# Side-chain substitutions in a helical minibinder against the BMC-shell protein BMC-H

The target was the BMC-shell protein BMC-H from Verrucomicrobiota.

Target: MIECKGLISLMEASDTALKSADVKMSGWTKIGAGYVTGFFLGDVAAVKAGIEAGADAGNKIGEVIAVQVIPRPHDDLSQLGSWIN

Starting design: SLRARRNAAVRRLISASAAAARFAKIYIALPGPSSDNMREILKVLISLRRNNRKALKTTKSKKLRKNLREAIAMLDEAIRLVREKIAQQ

Computed backbone of the complex, before any changes:
């Protein structure tokens, strides 16, 4: 996942992550005080590469606070719920 | 230079606008998009469209003006699609 200050920063980070690696966005949410988090799925190497590129792009526009990798699940929906928490 | 800094800011606006439009289209295609999240995205798209229109009034470069018009078109399409998705809920 990528945590940003502001939705525009998340949009930039997400666009770069999706372009830079074989990853998919699974959603996003507001977490309070103007902070937002986006969630991404893919194998570990792809997600790590995408998040690094996305964080660099996001930091040029806004502030990227944190990043966390969620591995691609065996079954997309059932395991996704357990990783988001 | 001041012109170079202004043009760089316009290029960043164009890039952010295209990214926002693509983000919106991806999000509304996901299963179960939240109405609150779609409305937040819509606010950003409208704000970016306003900013692109403002930049178009003062930008003289033919290439940048073309790119601004293209960004506005992308934002218009994304806004329409997001509004349609919200209405379906």
């Amino acid at each position: 996942m990528i945590e940003c200050k502001g939705l525009i920063s998340l949009m930039e980070a997400s666009d770069t992550a999706l372009k830079s690696a074989d990853v998919k966005m699974s959603g996003w949410t507001k977490i309070g005080a103007g902070y937002v988090t986006g969630f991404f799925l893919g194998d570990v190497a792809a997600v790590k590469a995408g998040i690094e590129a996305g964080a660099d792009a996001g930091n040029k526009i806004g502030e990227v606070i944190a990043v966390q990798v969620i591995p691609r699940p065996h079954d997309d929906l059932s395991q996704l719920g357990s990783w988001i928490n | 230079s001041l012109r170079a800094r202004r043009n760089a800011a316009v290029r960043r606006l164009i890039s952010a606008s295209a990214a926002a439009a693509r983000f919106a289209k991806i999000y509304i295609a996901l299963p179960g998009p939240s109405s609150d999240n779609m409305r937040e995205i819509l606010k950003v798209l409208i704000s970016l469209r306003r900013n692109n229109r403002k930049a178009l009034k003062t930008t003289k470069s033919k290439k940048l003006r073309k790119n601004l018009r293209e960004a506005i078109a992308m934002l218009d399409e994304a806004i329409r699609l997001v509004r349609e998705k919200i209405a379906q809920q």

The structures described here were all predicted, and the verdicts on binding were computed from those predictions; nothing was measured in the laboratory.

## Helix 1 and the loop after it

The first mutant carried A19E and L30Y, and its predicted affinity decreased sharply. In the starting design, the binder's A19 sat on helix 1 against the target's E12 and D15, while L30, in the following loop, packed against the target's S26. The model could not place the mutant reliably, so neither new side chain has a trustworthy contact. Glutamate probably suited its site poorly because it brought negative charge towards two acidic residues. The share due to L30Y is unknown, and the starting design remained the working design.

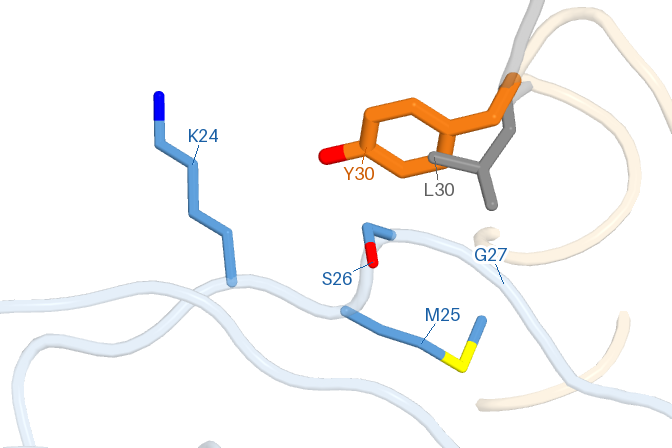
L30Y laid onto the earlier design's pose, with the old side chain in gray, the new one in orange and the target's K24, M25, S26 and G27 in blue. The close-ups each come from a single predicted structure, whose polar contacts are dashed; the text counts only contacts that most of the models share.

The next mutant combined I26V on helix 1 with S34K in the loop, and was expected to be a stronger binder. Position 26 had packed against the target's M25; the valine kept that contact and also reached L18. S34 had touched nothing steadily, whereas K34 lay against the target's N85, and the backbone of the binder's P31 gained a hydrogen bond to the same residue. Valine is still nonpolar, which presumably suits L18 and M25. The two substitutions were not separated, and both entered the working design.

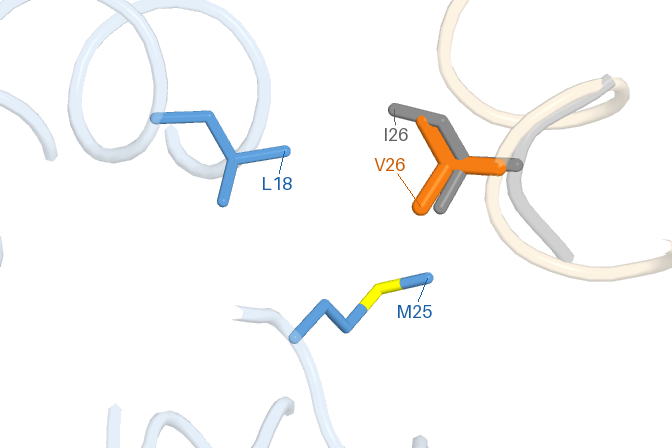
I26V, shown with the target's L18 and M25.

A19R and Y27W were then introduced together, and the pair was predicted to destabilize the complex severely. A19 still packed against the target's E12 and D15. Y27, also on helix 1, covered M25 and W28, and its side chain hydrogen-bonded to the backbone of N85. The mutant had no dependable predicted placement. Arginine's positive charge should have suited E12 and D15, so its bulk may have been the difficulty at position 19, although Y27W could equally have been responsible. The working design was kept.

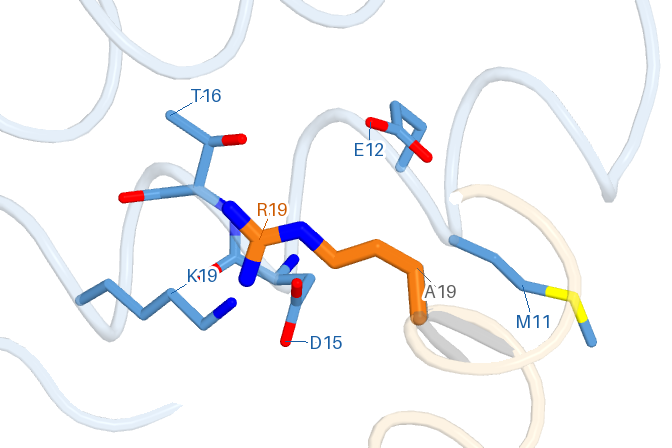
A19R laid onto the earlier design's pose, shown with the target's M11, E12, D15, T16 and K19.

The mutant with K34E in the loop and R69K on helix 3 had reduced predicted binding, a plain loss rather than a drastic one. E34 no longer held the target's N85, and the hydrogen bond from the P31 backbone to N85 disappeared as well. Position 69 had no steady target contact with either residue. The shorter, acidic side chain was probably a poor replacement for lysine beside N85. Neither substitution was retained.

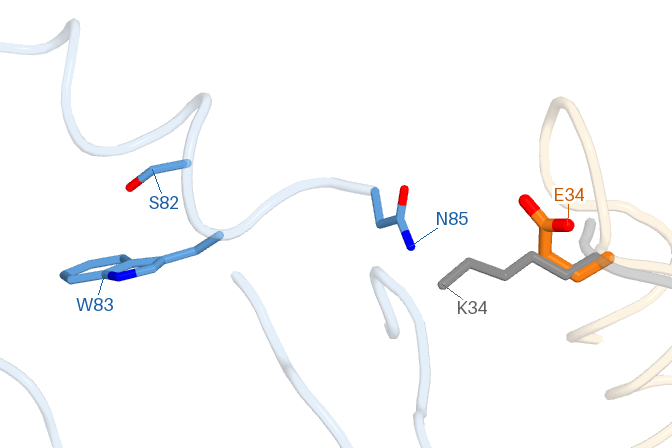
K34E, shown with the target's S82, W83 and N85.

## The E12 end of helix 1 and the W28 side of helix 2

A16V and E40I came next, and predicted binding was greatly reduced. A16, on helix 1, had made only slight contact with the target's I8 and E12. E40, on helix 2, did more: it packed against W28 and formed a salt bridge with K30. No reliable arrangement was predicted for the mutant. Isoleucine has no charge with which to pair with K30, a likely reason for the loss, though A16V was not tested separately. The working design stood.

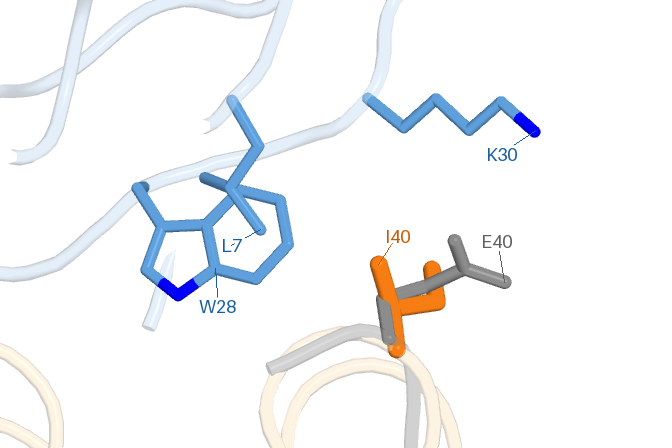
E40I, shown with the target's L7, W28 and K30.

With Y27L on helix 1 and N37I on helix 2, the mutant was expected to be a far weaker binder. Y27 had packed against the target's M25 and W28 and hydrogen-bonded to the backbone of N85; N37 had packed against W28 and hydrogen-bonded to its backbone. The predicted position of the mutant could not be trusted. Neither leucine nor isoleucine has a side chain able to form a hydrogen bond, which may explain the result. The working design was unchanged.

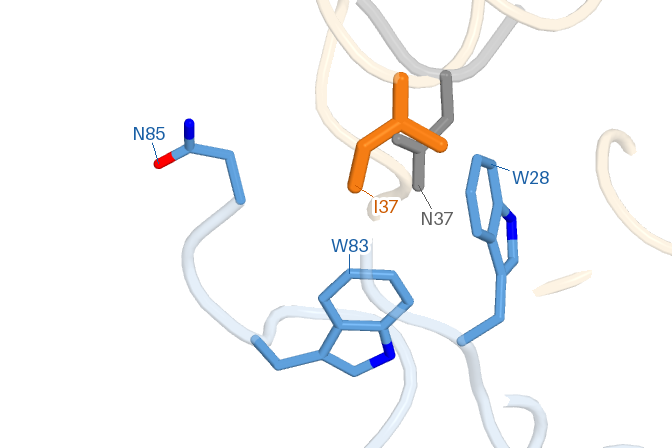
N37I, shown with the target's W28, W83 and N85.

The following mutant joined S15R, A19T and V26E on helix 1 to N37T on helix 2. Its predicted affinity fell heavily. S15 had grazed the target's E12, A19 had packed against E12 and D15, V26 had filled the space by L18 and M25, and N37 had held W28. None of the replacements could be placed with confidence. V26E is a plausible contributor, since it set a charge beside two nonpolar residues, but four simultaneous substitutions cannot be ranked. The working design was not altered.

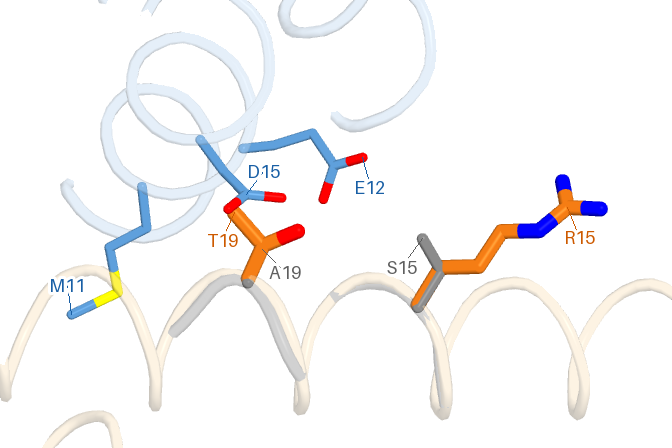
A19T and S15R laid onto the earlier design's pose, shown with the target's M11, E12 and D15.

S15T, A16P and A29G on helix 1 were combined with N51D on helix 2, and this mutant was predicted to stabilize the complex. T15 grazed the target's E12 much as serine had. P16 exchanged the slight contacts with I8 and E12 for firmer packing against I61, a reasonable match between nonpolar side chains. Positions 29 and 51 had no steady target contact before or after. There were losses too: F23 let go of L7 and L10, and the P31 backbone lost its hydrogen bond to N85. The contacts therefore explain the gain only in part. All four substitutions joined the working design.

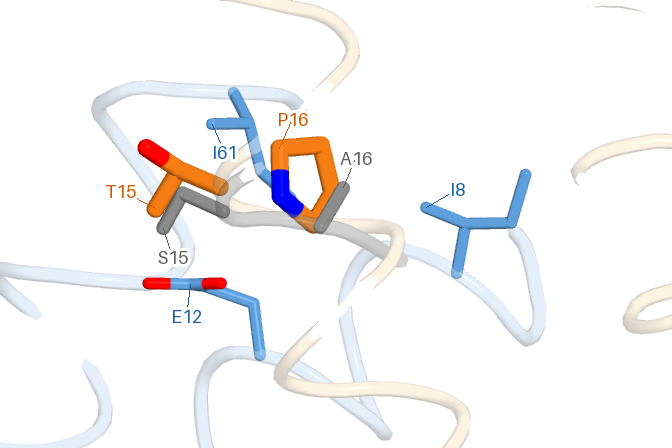
A16P and S15T, shown with the target's I8, E12 and I61.

L30Q in the loop and N37T on helix 2 formed the next mutant, for which predicted binding was much reduced. L30 now packed against the target's M25, and N37 still combined packing on W28 with a hydrogen bond to its backbone. The prediction gave no secure placement for either replacement. Polar glutamine was probably less suited than leucine to lying against methionine, but N37T may have done as much harm. The working design was retained.

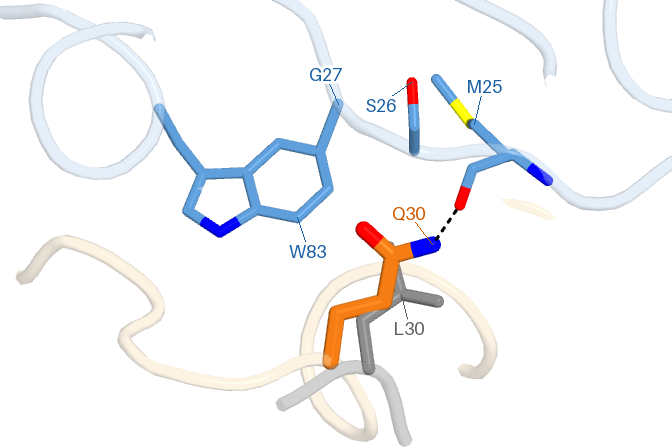
L30Q, shown with the target's M25, S26, G27 and W83.

## Charged and aromatic contacts on both helices

R22K on helix 1 and E40L on helix 2 gave a mutant expected to bind far more weakly. The binder's R22 had paired with the target's D15 despite lying close to the like-charged K19, and E40 had paired with K30 while packing against W28. The mutant's pose was too uncertain to compare. Lysine preserves the charge at position 22, whereas leucine removes it at position 40, so the lost partner for K30 is the simpler explanation, though not a proven one. Neither change was adopted.

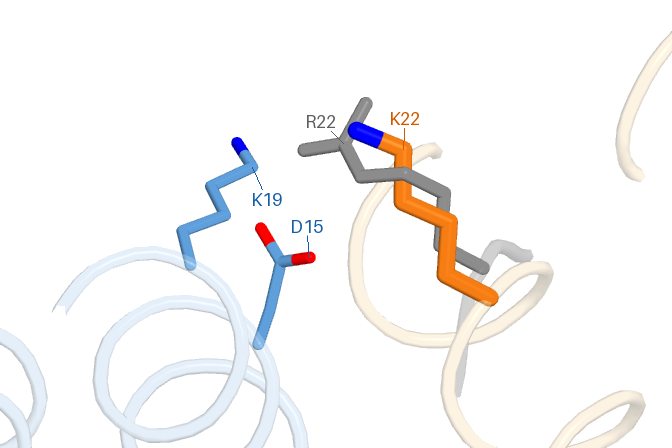
R22K, shown with the target's D15 and K19.

P16A, F23L and Y27L on helix 1 were tested with K34H in the loop, and the mutant was predicted to destabilize the complex strongly. P16 had packed against the target's I61, F23 against M11, S14, M25 and W28, and Y27 against M25 and W28. K34 had no steady contact in this version of the design. No replacement was confidently positioned. Losing two aromatic side chains beside M25 and W28 may account for much of the fall. The working design was carried on as before.

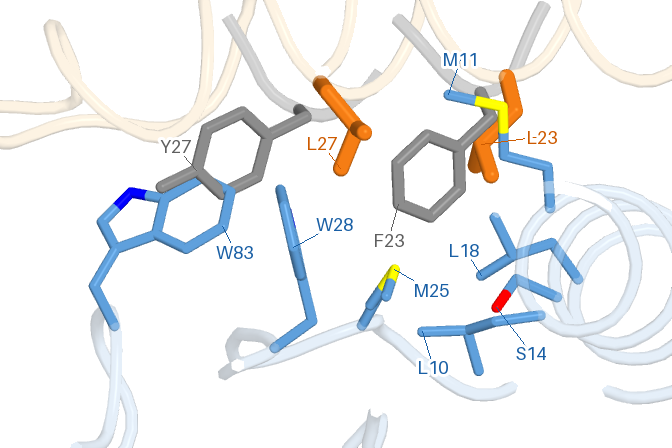
F23L and Y27L, shown with the target's L10, M11, S14, L18, M25, W28 and W83.

R3K on helix 1 and L45M on helix 2 followed, and predicted binding improved. Neither position had a steady target contact before or after the change, so the interface contacts do not explain the gain. Both substitutions were accepted into the working design.

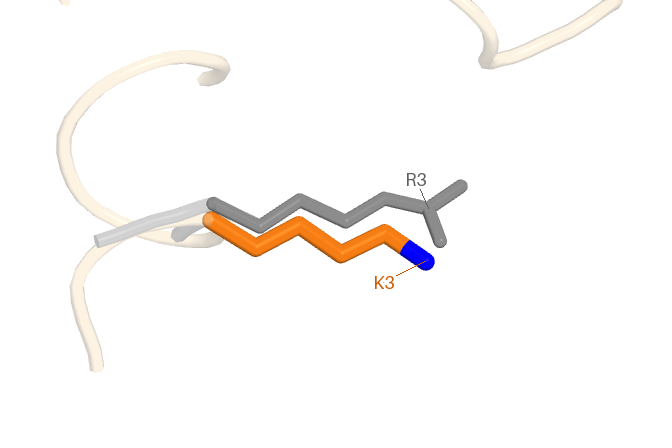
R3K, with no target residue close enough to be drawn.

The mutant bearing A20V, R22L, L30F and E40N suffered a large decrease in predicted affinity. A20 had packed against the target's M11 and L30 against M25 and S26; R22 had paired with D15, and E40 with K30. The replacements had no credible predicted contacts. R22L and E40N removed the binder's charge from both salt bridges, a probable cause, while the effects of A20V and L30F stayed hidden. The working design was left as it was.

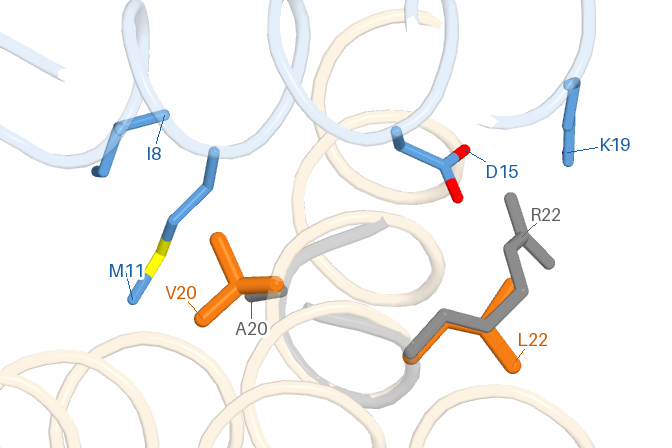
R22L and A20V laid onto the earlier design's pose, shown with the target's I8, M11, D15 and K19.

A19K, F23I and Y27T on helix 1 were combined with I41Y on helix 2, and the result was a much weaker predicted binder. A19 had rested against the target's E12 and D15, F23 and Y27 had covered M25 and W28, and I41 had packed against M11 and W28. The mutant could not be placed convincingly. Threonine is smaller than tyrosine and not aromatic, so Y27T probably gave up useful surface, but any of the others may have contributed. The working design persisted.

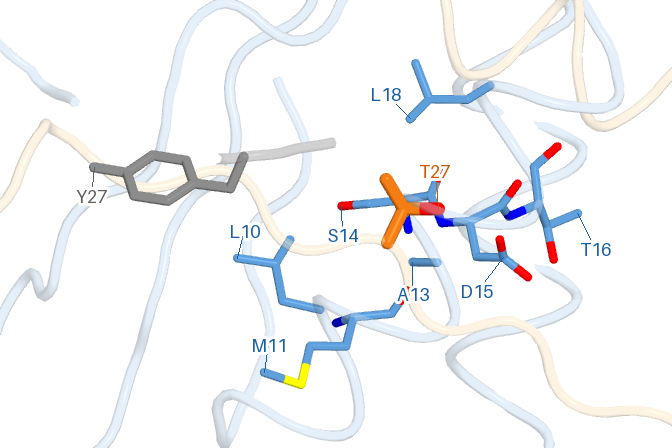
Y27T laid onto the earlier design's pose, shown with the target's L10, M11, A13, S14, D15, T16 and L18.

## The D15 contact, the L7 to M11 patch and the helix surfaces

R22Q on helix 1 and V44P on helix 2 together brought a severe drop in predicted binding. Here the altered contacts could be followed. Q22 only grazed the target's D15 and K19, with the salt bridge gone, as expected for an uncharged side chain. P44 stayed against I8 but lost the L7 and M11 contacts that valine had made, and K34 came away from N85. The two substitutions cannot be weighed separately, and neither was kept.

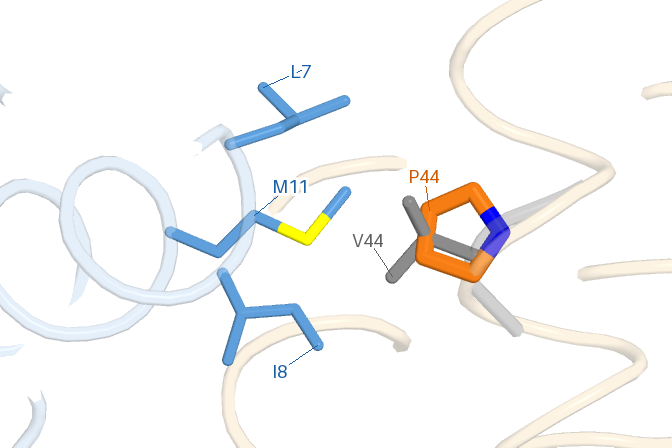
V44P, shown with the target's L7, I8 and M11.

A19L and K34E were paired in the next mutant, which was expected to be a far weaker binder. A19 had packed against the target's E12 and D15, and K34 against N85. The model offered no reliable pose. K34E had accompanied a milder loss earlier, in a different version of the design, which makes A19L the likelier main cause here; leucine is uncharged, so its size is the natural suspect. The working design continued unchanged.

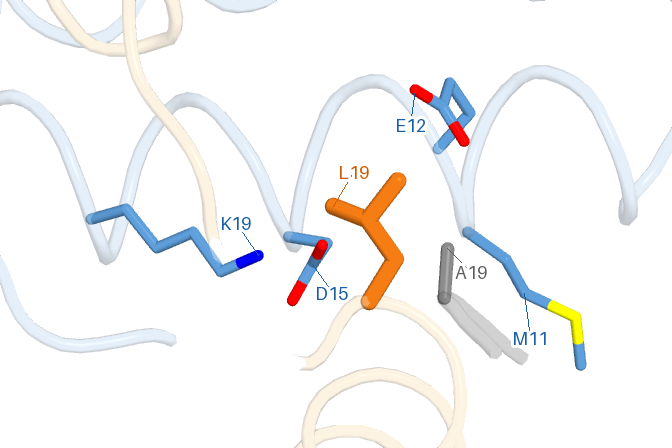
A19L laid onto the earlier design's pose, shown with the target's M11, E12, D15 and K19.

N7R on helix 1 and D76K on helix 3 produced a mutant with increased predicted affinity. Neither position touched the target steadily before or after. R22 lost its packing against the target's K19 but kept its salt bridge with D15. These contacts offer no clear reason for the improvement. Both substitutions were added to the working design.

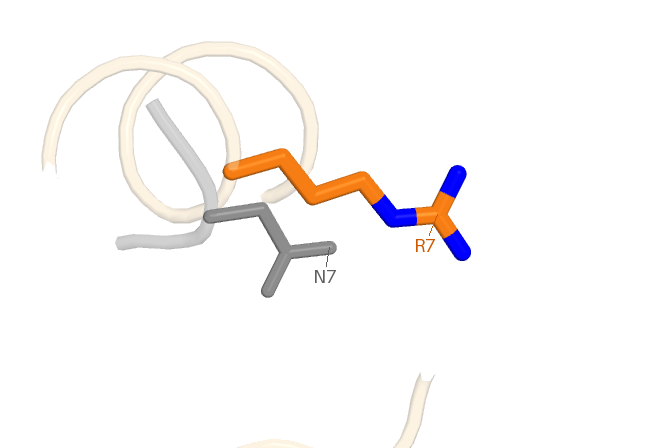
N7R, with no target residue close enough to be drawn.

## What this surface asks of a binder

That mutant was the best design overall, with predicted binding far better than that of the starting design.

Final design: SLKARRRAAVRRLITPSAAAARFAKVYIGLPGPKSDNMREILKVMISLRRDNRKALKTTKSKKLRKNLREAIAMLKEAIRLVREKIAQQ

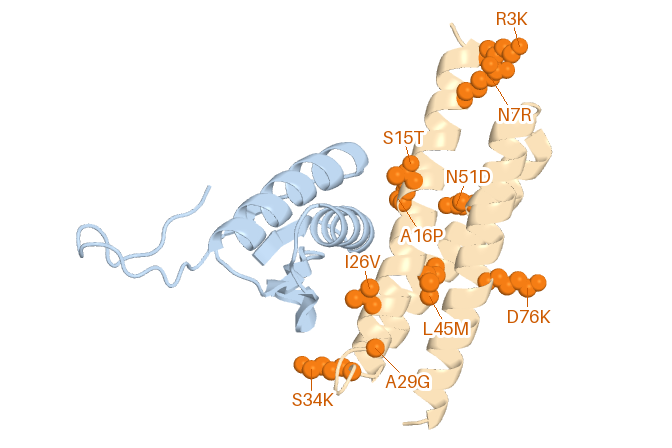
The whole final complex, with the target in pale blue, the binder in pale orange and the side chains that differ from the starting design as orange spheres.

The predictions favor a nonpolar and aromatic core around the target's M11, M25 and W28. F23 and Y27 should stay aromatic, and Y27 should stay tyrosine, since even tryptophan appeared only in a mutant that lost badly. I41 and V44 extend this core on helix 2, V44 reaching L7, I8 and M11. V26 suits L18 and M25, and L30 is best left as leucine beside M25 and S26.

Around the core, the polar contacts are specific. R22 should remain arginine to pair with D15, E40 should remain acidic to pair with K30, and N37 should keep its side-chain hydrogen bond to the W28 backbone.

Space is limited where helix 1 passes E12 and D15. A19 is best kept as alanine: acidic, basic, polar and nonpolar replacements all accompanied large predicted losses. A20, against M11, is also best kept small. P16 is favored beside I61, and K34 is a better choice than glutamate near N85, although that loop contact came and went.

These lessons carry doubt, because every mutant combined substitutions and no position was tested alone. Changes away from the interface also accompanied predicted gains that the contacts could not explain.